# Fitting a nanobody to a DUF1398 protein

How does a binder hold a surface where opposite charges sit side by side, next to aromatic rings and exposed loop backbone? A side chain that suits one neighbour may repel the next. That is the problem posed by this site on a DUF1398 domain-containing protein from a Chitinophagaceae bacterium. Every structure and effect described here is computed, not measured.

The target: MQKLTSQQVREAEIRSSGQPFASYIKNLHQLGVDRYEVSLANGERKFTYSINQELVIPGNSTVRRHCSDVFELSAVAAAIARNKEGLTDYGKFLDEIAHAGVHTYTADVAGKQVIYNGKKVSEVYAEPIPSMDNE

The starting nanobody: DVQLVESGGGVVQPGGSLRLSCVASGYTLASGAVGWYRQAPGKEREKVAHIYYRGYTDYADSAKGRFTISRDESKNTVYLQMNSLRPEDTAAYYCRAIFQYTDDDYWGQGTLVTVSS

Modelled complex:
Amino acid sequence: MQKLTSQQVREAEIRSSGQPFASYIKNLHQLGVDRYEVSLANGERKFTYSINQELVIPGNSTVRRHCSDVFELSAVAAAIARNKEGLTDYGKFLDEIAHAGVHTYTADVAGKQVIYNGKKVSEVYAEPIPSMDNE
Amino acid sequence: DVQLVESGGGVVQPGGSLRLSCVASGYTLASGAVGWYRQAPGKEREKVAHIYYRGYTDYADSAKGRFTISRDESKNTVYLQMNSLRPEDTAAYYCRAIFQYTDDDYWGQGTLVTVSS
């Protein structure tokens, strides 16, 4: 009875309109989402919820990205900074980190961090999700 | 549900002007990137202009100096003011909204602009 649907995720996205990323993460947490992983090549999102249940949402069918095999941590950090400053939209942000060698990223909803992964297991950059409100 | 409706297309002489409107329902346009795209017959769809959630704008080279994208948040509407129109601006023009944190996007049905004498 507790199956997460793509409609519920879309509703959480809409409720987060104009709010910081942490608000989107909070809304997903309220739906029972533990984490989600984004594949940079095609934008596919895999949500893990309610202990090892999964919902897979296909990416935008018009987008394909080449992900570099060279992981450049400083370029990843710079792309994140540009996006936080409002200089890039989500699609351009993904383009930039894919060129910097990111193949997937995981939003750890429960752990309040985003983990950017290159092709190799050792290629990792972690960024905390700022707390919005503890009350 | 989310819906984008374009209007303001039509037939205009070279040198003329048109203002396109894109009205959203079920989605707040100020929350992400919103843009105008166009597709001429036999060509790939191309970006014309974007406006980002902080009001920063970005234009294709072909639009710079002639087109202005703007947003009216109170009407949940994005505009494209097109001046000094040329025959090569003839295309179907589409409004696109990109959600801020996901690859989801929404497209309108398009409005046709024809520039001819």

Numbering is sequential along each chain, with no antibody scheme. Substitutions are always in the binder, and each mutant is compared with the working design, the best so far.

## CDR3 and the charged surface

Would you expect Q100V/D103G/D104A to destabilise the complex?

Result: Yes, it is likely destabilised, and the mutant is dropped. In the binder's CDR3, Q100 only grazes the target, but D103 forms a salt bridge with target R65, and D104 forms one with target R45 despite lying near the like-charged E13. The mutant has no reliable pose. Removing both carboxylates is a plausible cause.

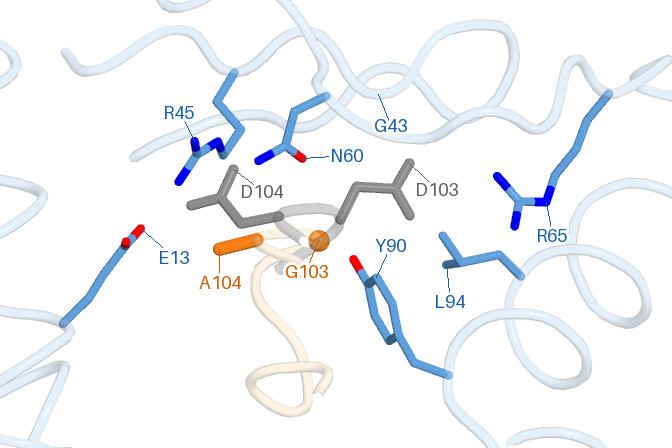
D103G and D104A near target E13, R45 and R65, with old side chains gray, new ones orange and target residues blue. Dashes in these pictures mark polar contacts in a single prediction; some don't hold up in repeat predictions, and the text doesn't count them.

Does R54P/F99Y/Q100L weaken or strengthen the association?

Result: It is predicted to weaken it, so the starting design stays. R54 in CDR2 hydrogen bonds to the backbone of target E85, which proline cannot do. Tyrosine adds a hydroxyl where F99 rests on target E13, and leucine makes position 100 nonpolar. With no trustworthy model of the complex, these effects cannot be separated.

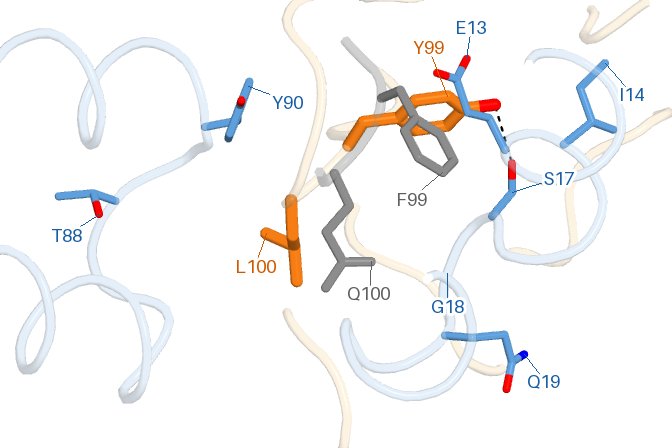
F99Y and Q100L near target E13, G18 and Q19.

## CDR1 and the aromatic patch

Is S31G/Y101F a gain, a loss or neutral for binding?

Result: A predicted gain, and this becomes the working design. Glycine in CDR1 gives up S31's hydrogen bond to target S17, against which binder T28 now packs. F101 keeps tyrosine's packing on target P20, F21 and Y24 but loses its hydrogen bonds to the Q19 and F21 backbone. Binder D105 also lets go of target N60. These contacts do not readily explain the gain.

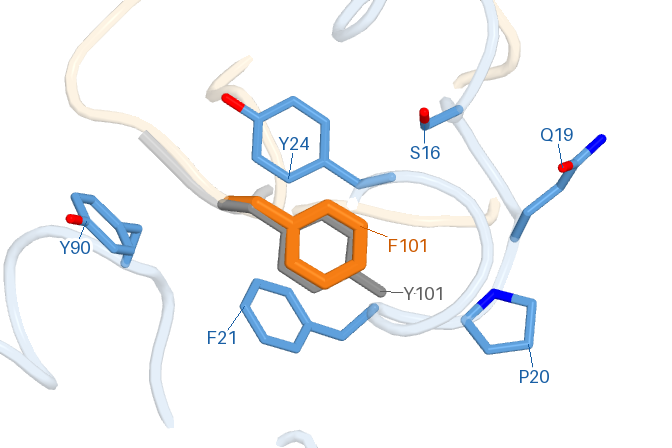
Y101F beside target Q19, P20, F21 and Y24.

If F99M were the only change, would binding remain the same?

Result: Yes, it is predicted to stay about the same, and F99 is kept. Methionine packs on target E13 as phenylalanine does, and the backbone of binder F101 gains a hydrogen bond to E13. A long, flexible hydrophobic side chain can apparently stand in for the ring.

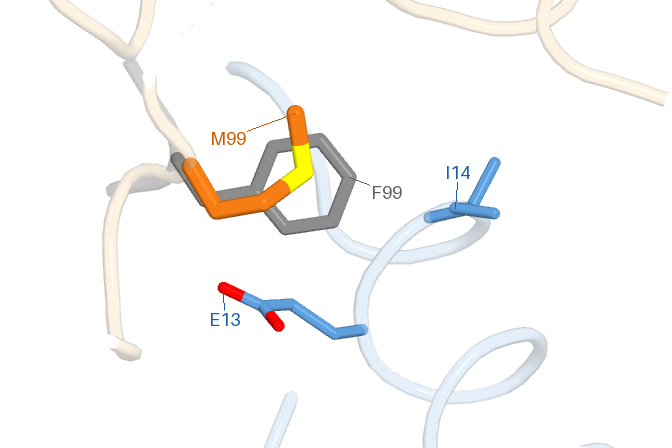
F99M beside target E13 and I14.

Would you expect Y52L/F101M/D104P to destabilise the complex?

Result: Yes, severely, according to the prediction, and it is discarded. The mutant removes Y52's ring from target T88 and D89, F101's ring from the aromatic patch, and D104's salt bridges with target R10 and R45. Proline also constrains the CDR3 backbone. Any of these could explain why no dependable pose remains.

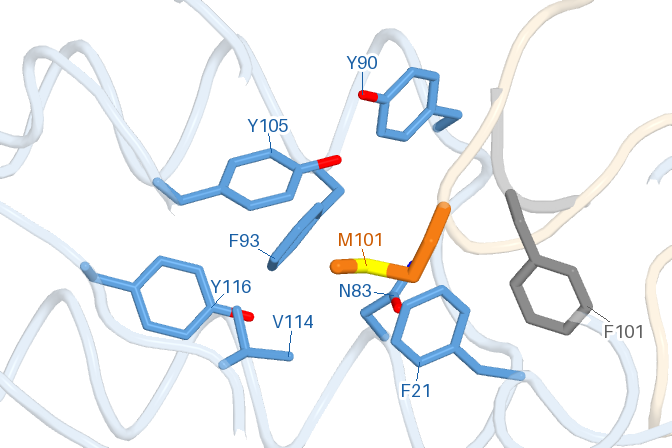
F101M with target F21, Y90 and F93.

Does T102M weaken or strengthen the association?

Result: It greatly weakens the predicted association, so threonine stays. Binder T102 packs between target E13 and R45, and this substitution alone leaves the pose uncertain. Methionine is probably too long for that space, and it offers no hydroxyl to its charged neighbours.

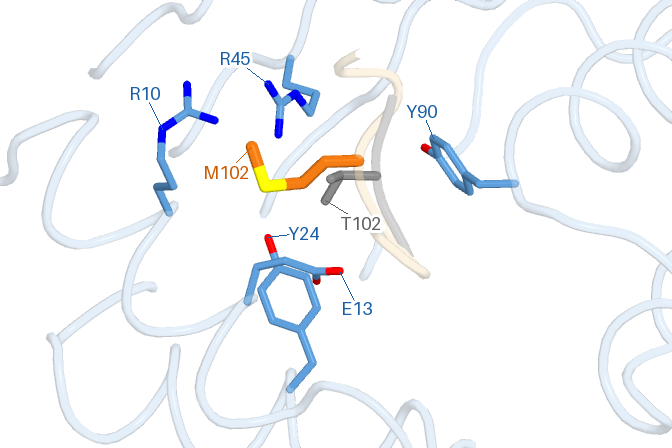
T102M among target E13, Y24 and R45.

Is A33G/I98L/F101Y a gain, a loss or neutral?

Result: Neutral in the prediction, so none of it is adopted. Glycine, like A33, only brushes target D89, while L98 packs on D89 more fully than isoleucine. Y101 recovers its hydrogen bonds to the target's Q19 and F21 backbone, and binder H50 gains one to D89. Extra contacts need not add up to a better design.

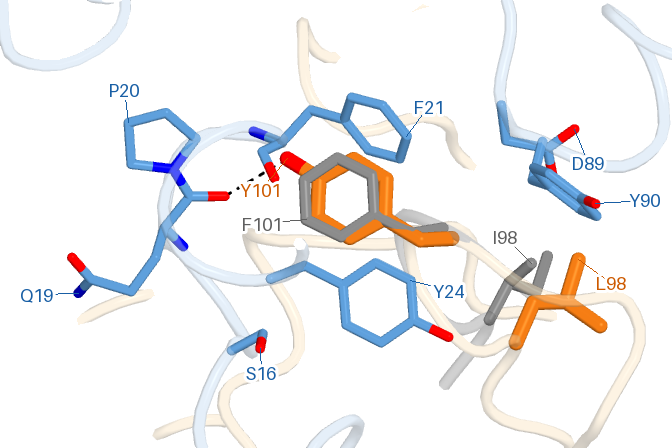
F101Y and I98L near target Q19, F21, Y24 and D89.

If A33N/Q100E were the only difference, would binding remain the same?

Result: No, it is expected to decrease, and the pair is set aside. Binder Q100 now hydrogen bonds to the backbone of target G18 and Q19. Glutamate has the same shape but cannot donate such bonds, and asparagine adds bulk near target D89. Either might contribute, though the modelled pose is too uncertain to tell.

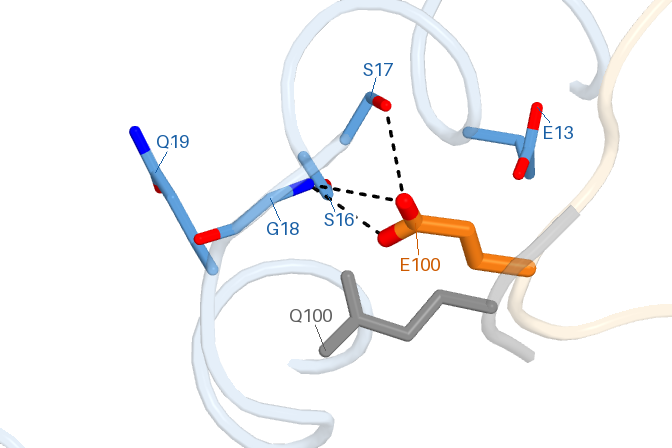
Q100E beside target S17, G18 and Q19.

## The target's loops and the CDR3 aspartates

Would you expect T28N/R54K/Y56N to destabilise the complex?

Result: No, it is likely stabilised, and all three carry forward. N28 keeps threonine's backbone hydrogen bond to target S17 and extends its packing to G18. K54 lies on target E85 and G86 as arginine does, while N56 mostly gives up tyrosine's contact with target L87. Elsewhere, binder F99 gains packing on target S16 and Y24, and the D103 backbone bonds to target N60. The benefit may partly reflect better seating of CDR3.

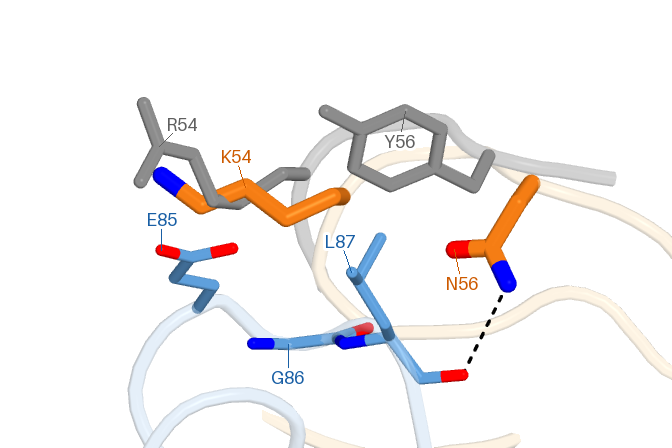
R54K and Y56N along target E85, G86 and L87.

Does F99T/F101V/T102V weaken or strengthen the association?

Result: It is predicted to weaken it sharply, and the working design stands. The rings of F99 and F101 together cover target E13, S16, P20, F21 and Y24, a span that short, branched side chains probably cannot fill. Valine also removes the hydroxyl of T102, which now hydrogen bonds to target E13. No convincing pose survives.

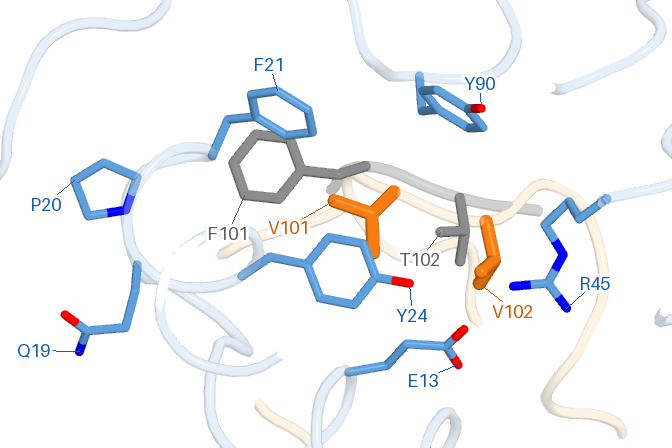
F101V and T102V near target E13, P20, F21 and Y24.

Is F99L/D103K/D105S a gain, a loss or neutral?

Result: A large predicted loss, so it is not kept. Binder D103 lies against target N60 and Y90, while D105 hydrogen bonds to N60 and, through its backbone, to target R10. The mutant turns one negative charge positive, removes another and shrinks residue 99. Nearby target arginines may disfavor that charge shift, but there is no firm pose to inspect.

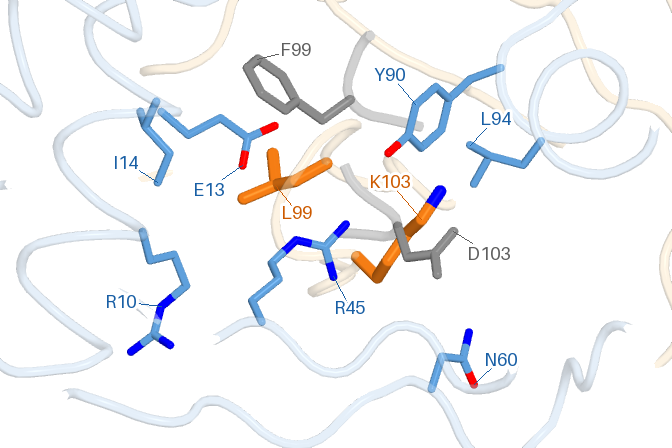
D103K and F99L near target R10, E13, N60 and Y90.

If K54L/D104I were the only difference, would binding remain the same?

Result: No, predicted binding falls steeply, and both are dropped. Leucine replaces a lysine resting on target E85 and G86. Isoleucine relieves D104's closeness to negative target E13 but sacrifices the salt bridge to target R45. The model cannot place this mutant reliably, perhaps because both sites are too polar for these side chains.

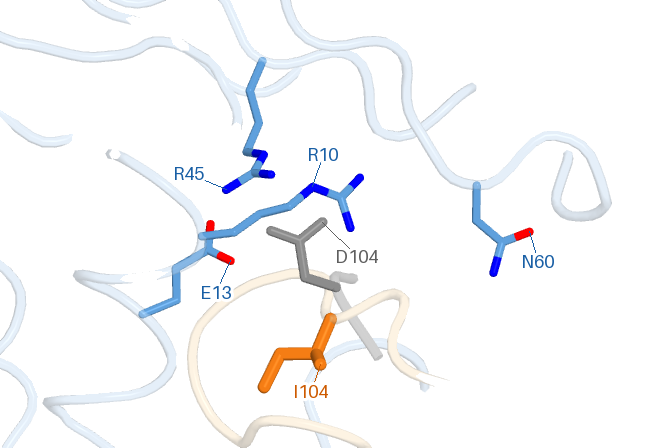
D104I among target R10, E13 and R45.

Would you expect F99L/D104F/D105R to destabilise the complex?

Result: Yes, it is likely much less stable, and the working design is unchanged. F104 cannot form aspartate's salt bridge with target R45, R105 brings positive charge toward target R10, and L99 offers less surface to target Y24. The pose is again unresolved. F99L appears in both this and the D103K mutant, so the aspartates cannot take all the blame.

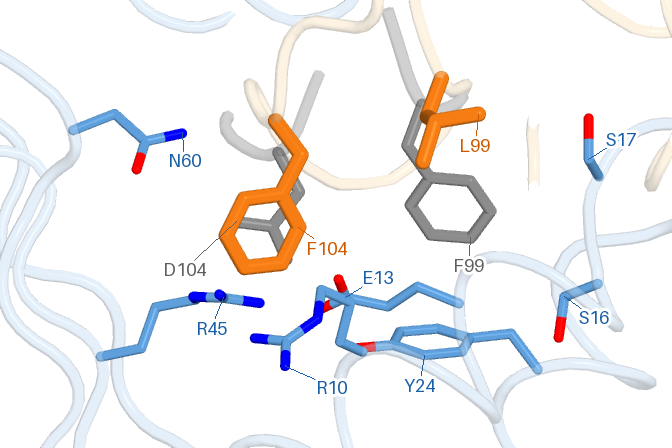
D104F and F99L near target R10, E13, Y24 and R45.

## The E13–R45 pair and the CDR2 edge

Does A33P/Y53S/T102S weaken or strengthen the association?

Result: It is predicted to strengthen it, giving a new working design. P33 packs on target D89, which alanine only skims, and may stiffen CDR1. S53 largely withdraws from target G86, where tyrosine packs. S102 keeps the hydrogen bond to target E13 and the packing on R45 with less bulk. Binder D103 and D105 lose their bonds to target N60, which therefore seem dispensable. No single substitution can be credited.

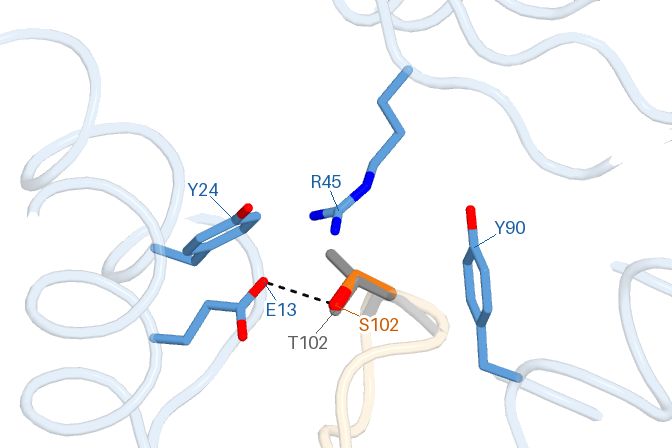
T102S among target E13, Y24 and R45.

Is S102R a gain, a loss or neutral?

Result: A heavy predicted loss, so serine stays. Arginine could in principle pair with target E13, serine's hydrogen bond partner, but it also brings a long, positive side chain up to target R45. No credible pose emerges. Since methionine fares badly here too, size is the likeliest shared problem.

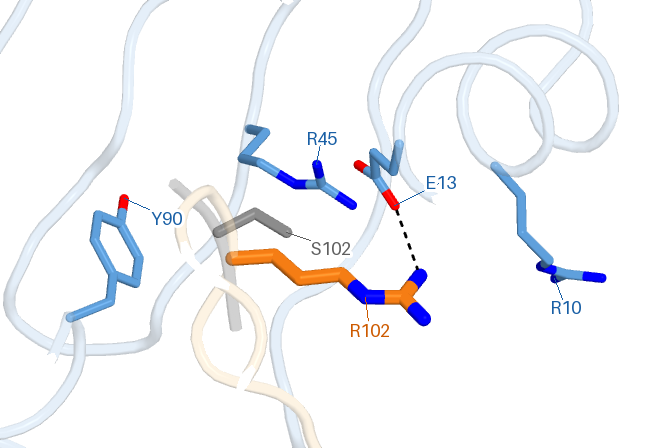
S102R near target R10, E13 and R45.

If K54G were the only change, would binding remain the same?

Result: No, it is expected to increase, and glycine is adopted. K54 packs on target G86 and L87, whereas G54 forms a backbone-to-backbone hydrogen bond with G86. Binder Q100 also gains a bond to the backbone of target T88. Losing the side chain probably lets CDR2 approach or bend in a way that larger residues hinder.

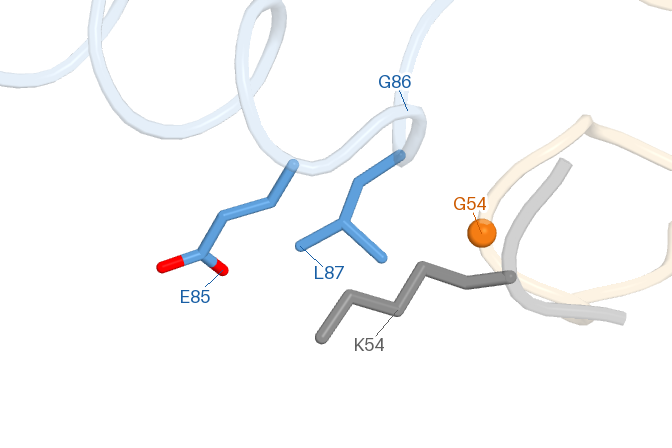
K54G beside target E85, G86 and L87.

Would you expect D58E/I98L/F101Y to destabilise the complex?

Result: No, it is likely stabilised, and all three are kept. D58 in CDR2 has no steady partner, but glutamate, one methylene longer, reaches target K92 to form a salt bridge. L98, like isoleucine, only grazes target D89. Y101 regains its bonds to the target's Q19 and F21 backbone, and binder H50 bonds to D89. Because I98L/F101Y is neutral alongside A33G, the salt bridge is an attractive explanation, though the background differs and D58E is never tested alone.

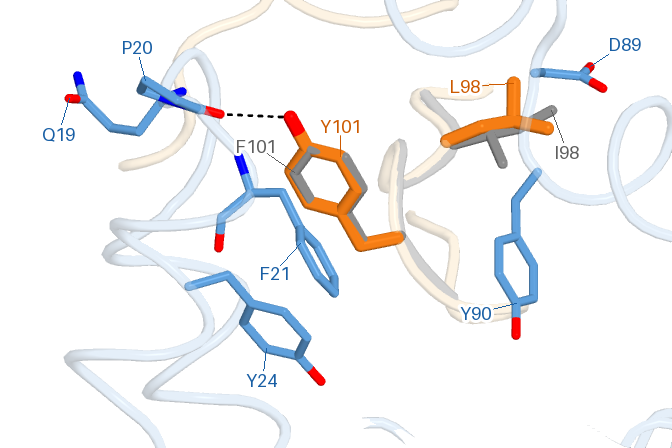
F101Y and I98L near target Q19, F21, Y24 and D89.

## The whole interface

That mutant is the best design overall, with a confidently modelled interface and predicted binding far better than the start's.

The final nanobody: DVQLVESGGGVVQPGGSLRLSCVASGYNLAGGPVGWYRQAPGKEREKVAHIYSGGNTEYADSAKGRFTISRDESKNTVYLQMNSLRPEDTAAYYCRALFQYSDDDYWGQGTLVTVSS

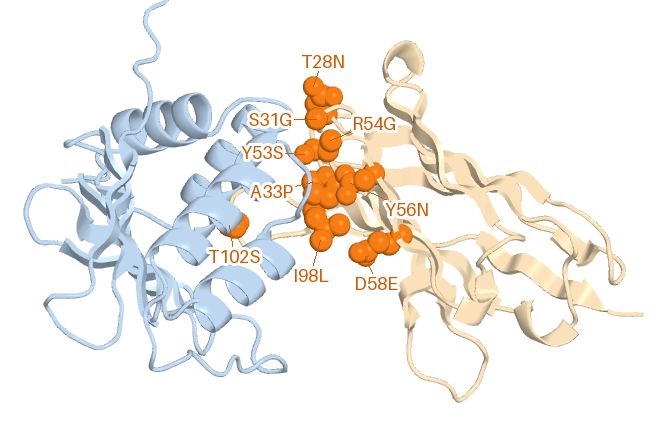
The final complex, with the target pale blue, the binder pale orange and side chains that differ from the start as orange spheres.

The predictions favor an interface built around CDR3. Binder position 101 suits an aromatic ring on target P20, F21 and Y24, and both phenylalanine and tyrosine serve. Position 99 suits a large hydrophobic side chain over target E13, either phenylalanine or methionine. Position 102 favors a small hydroxyl residue between target E13 and R45, with aspartate at 104 facing target R10 and R45.

Around that core, the predictions favor glycine at binder position 54 for backbone contact with target G86. The best design also sets N28 against target S17, P33 and Y52 against target D89, Q100 against the target's T88 backbone and E58 against target K92, although their individual contributions are not isolated.

The clearest thing to avoid is a long side chain at 102. Every mutant that replaces an aspartate at 103–105, replaces Q100 or removes the ring at 101 is also predicted to bind worse, though always in company with other substitutions.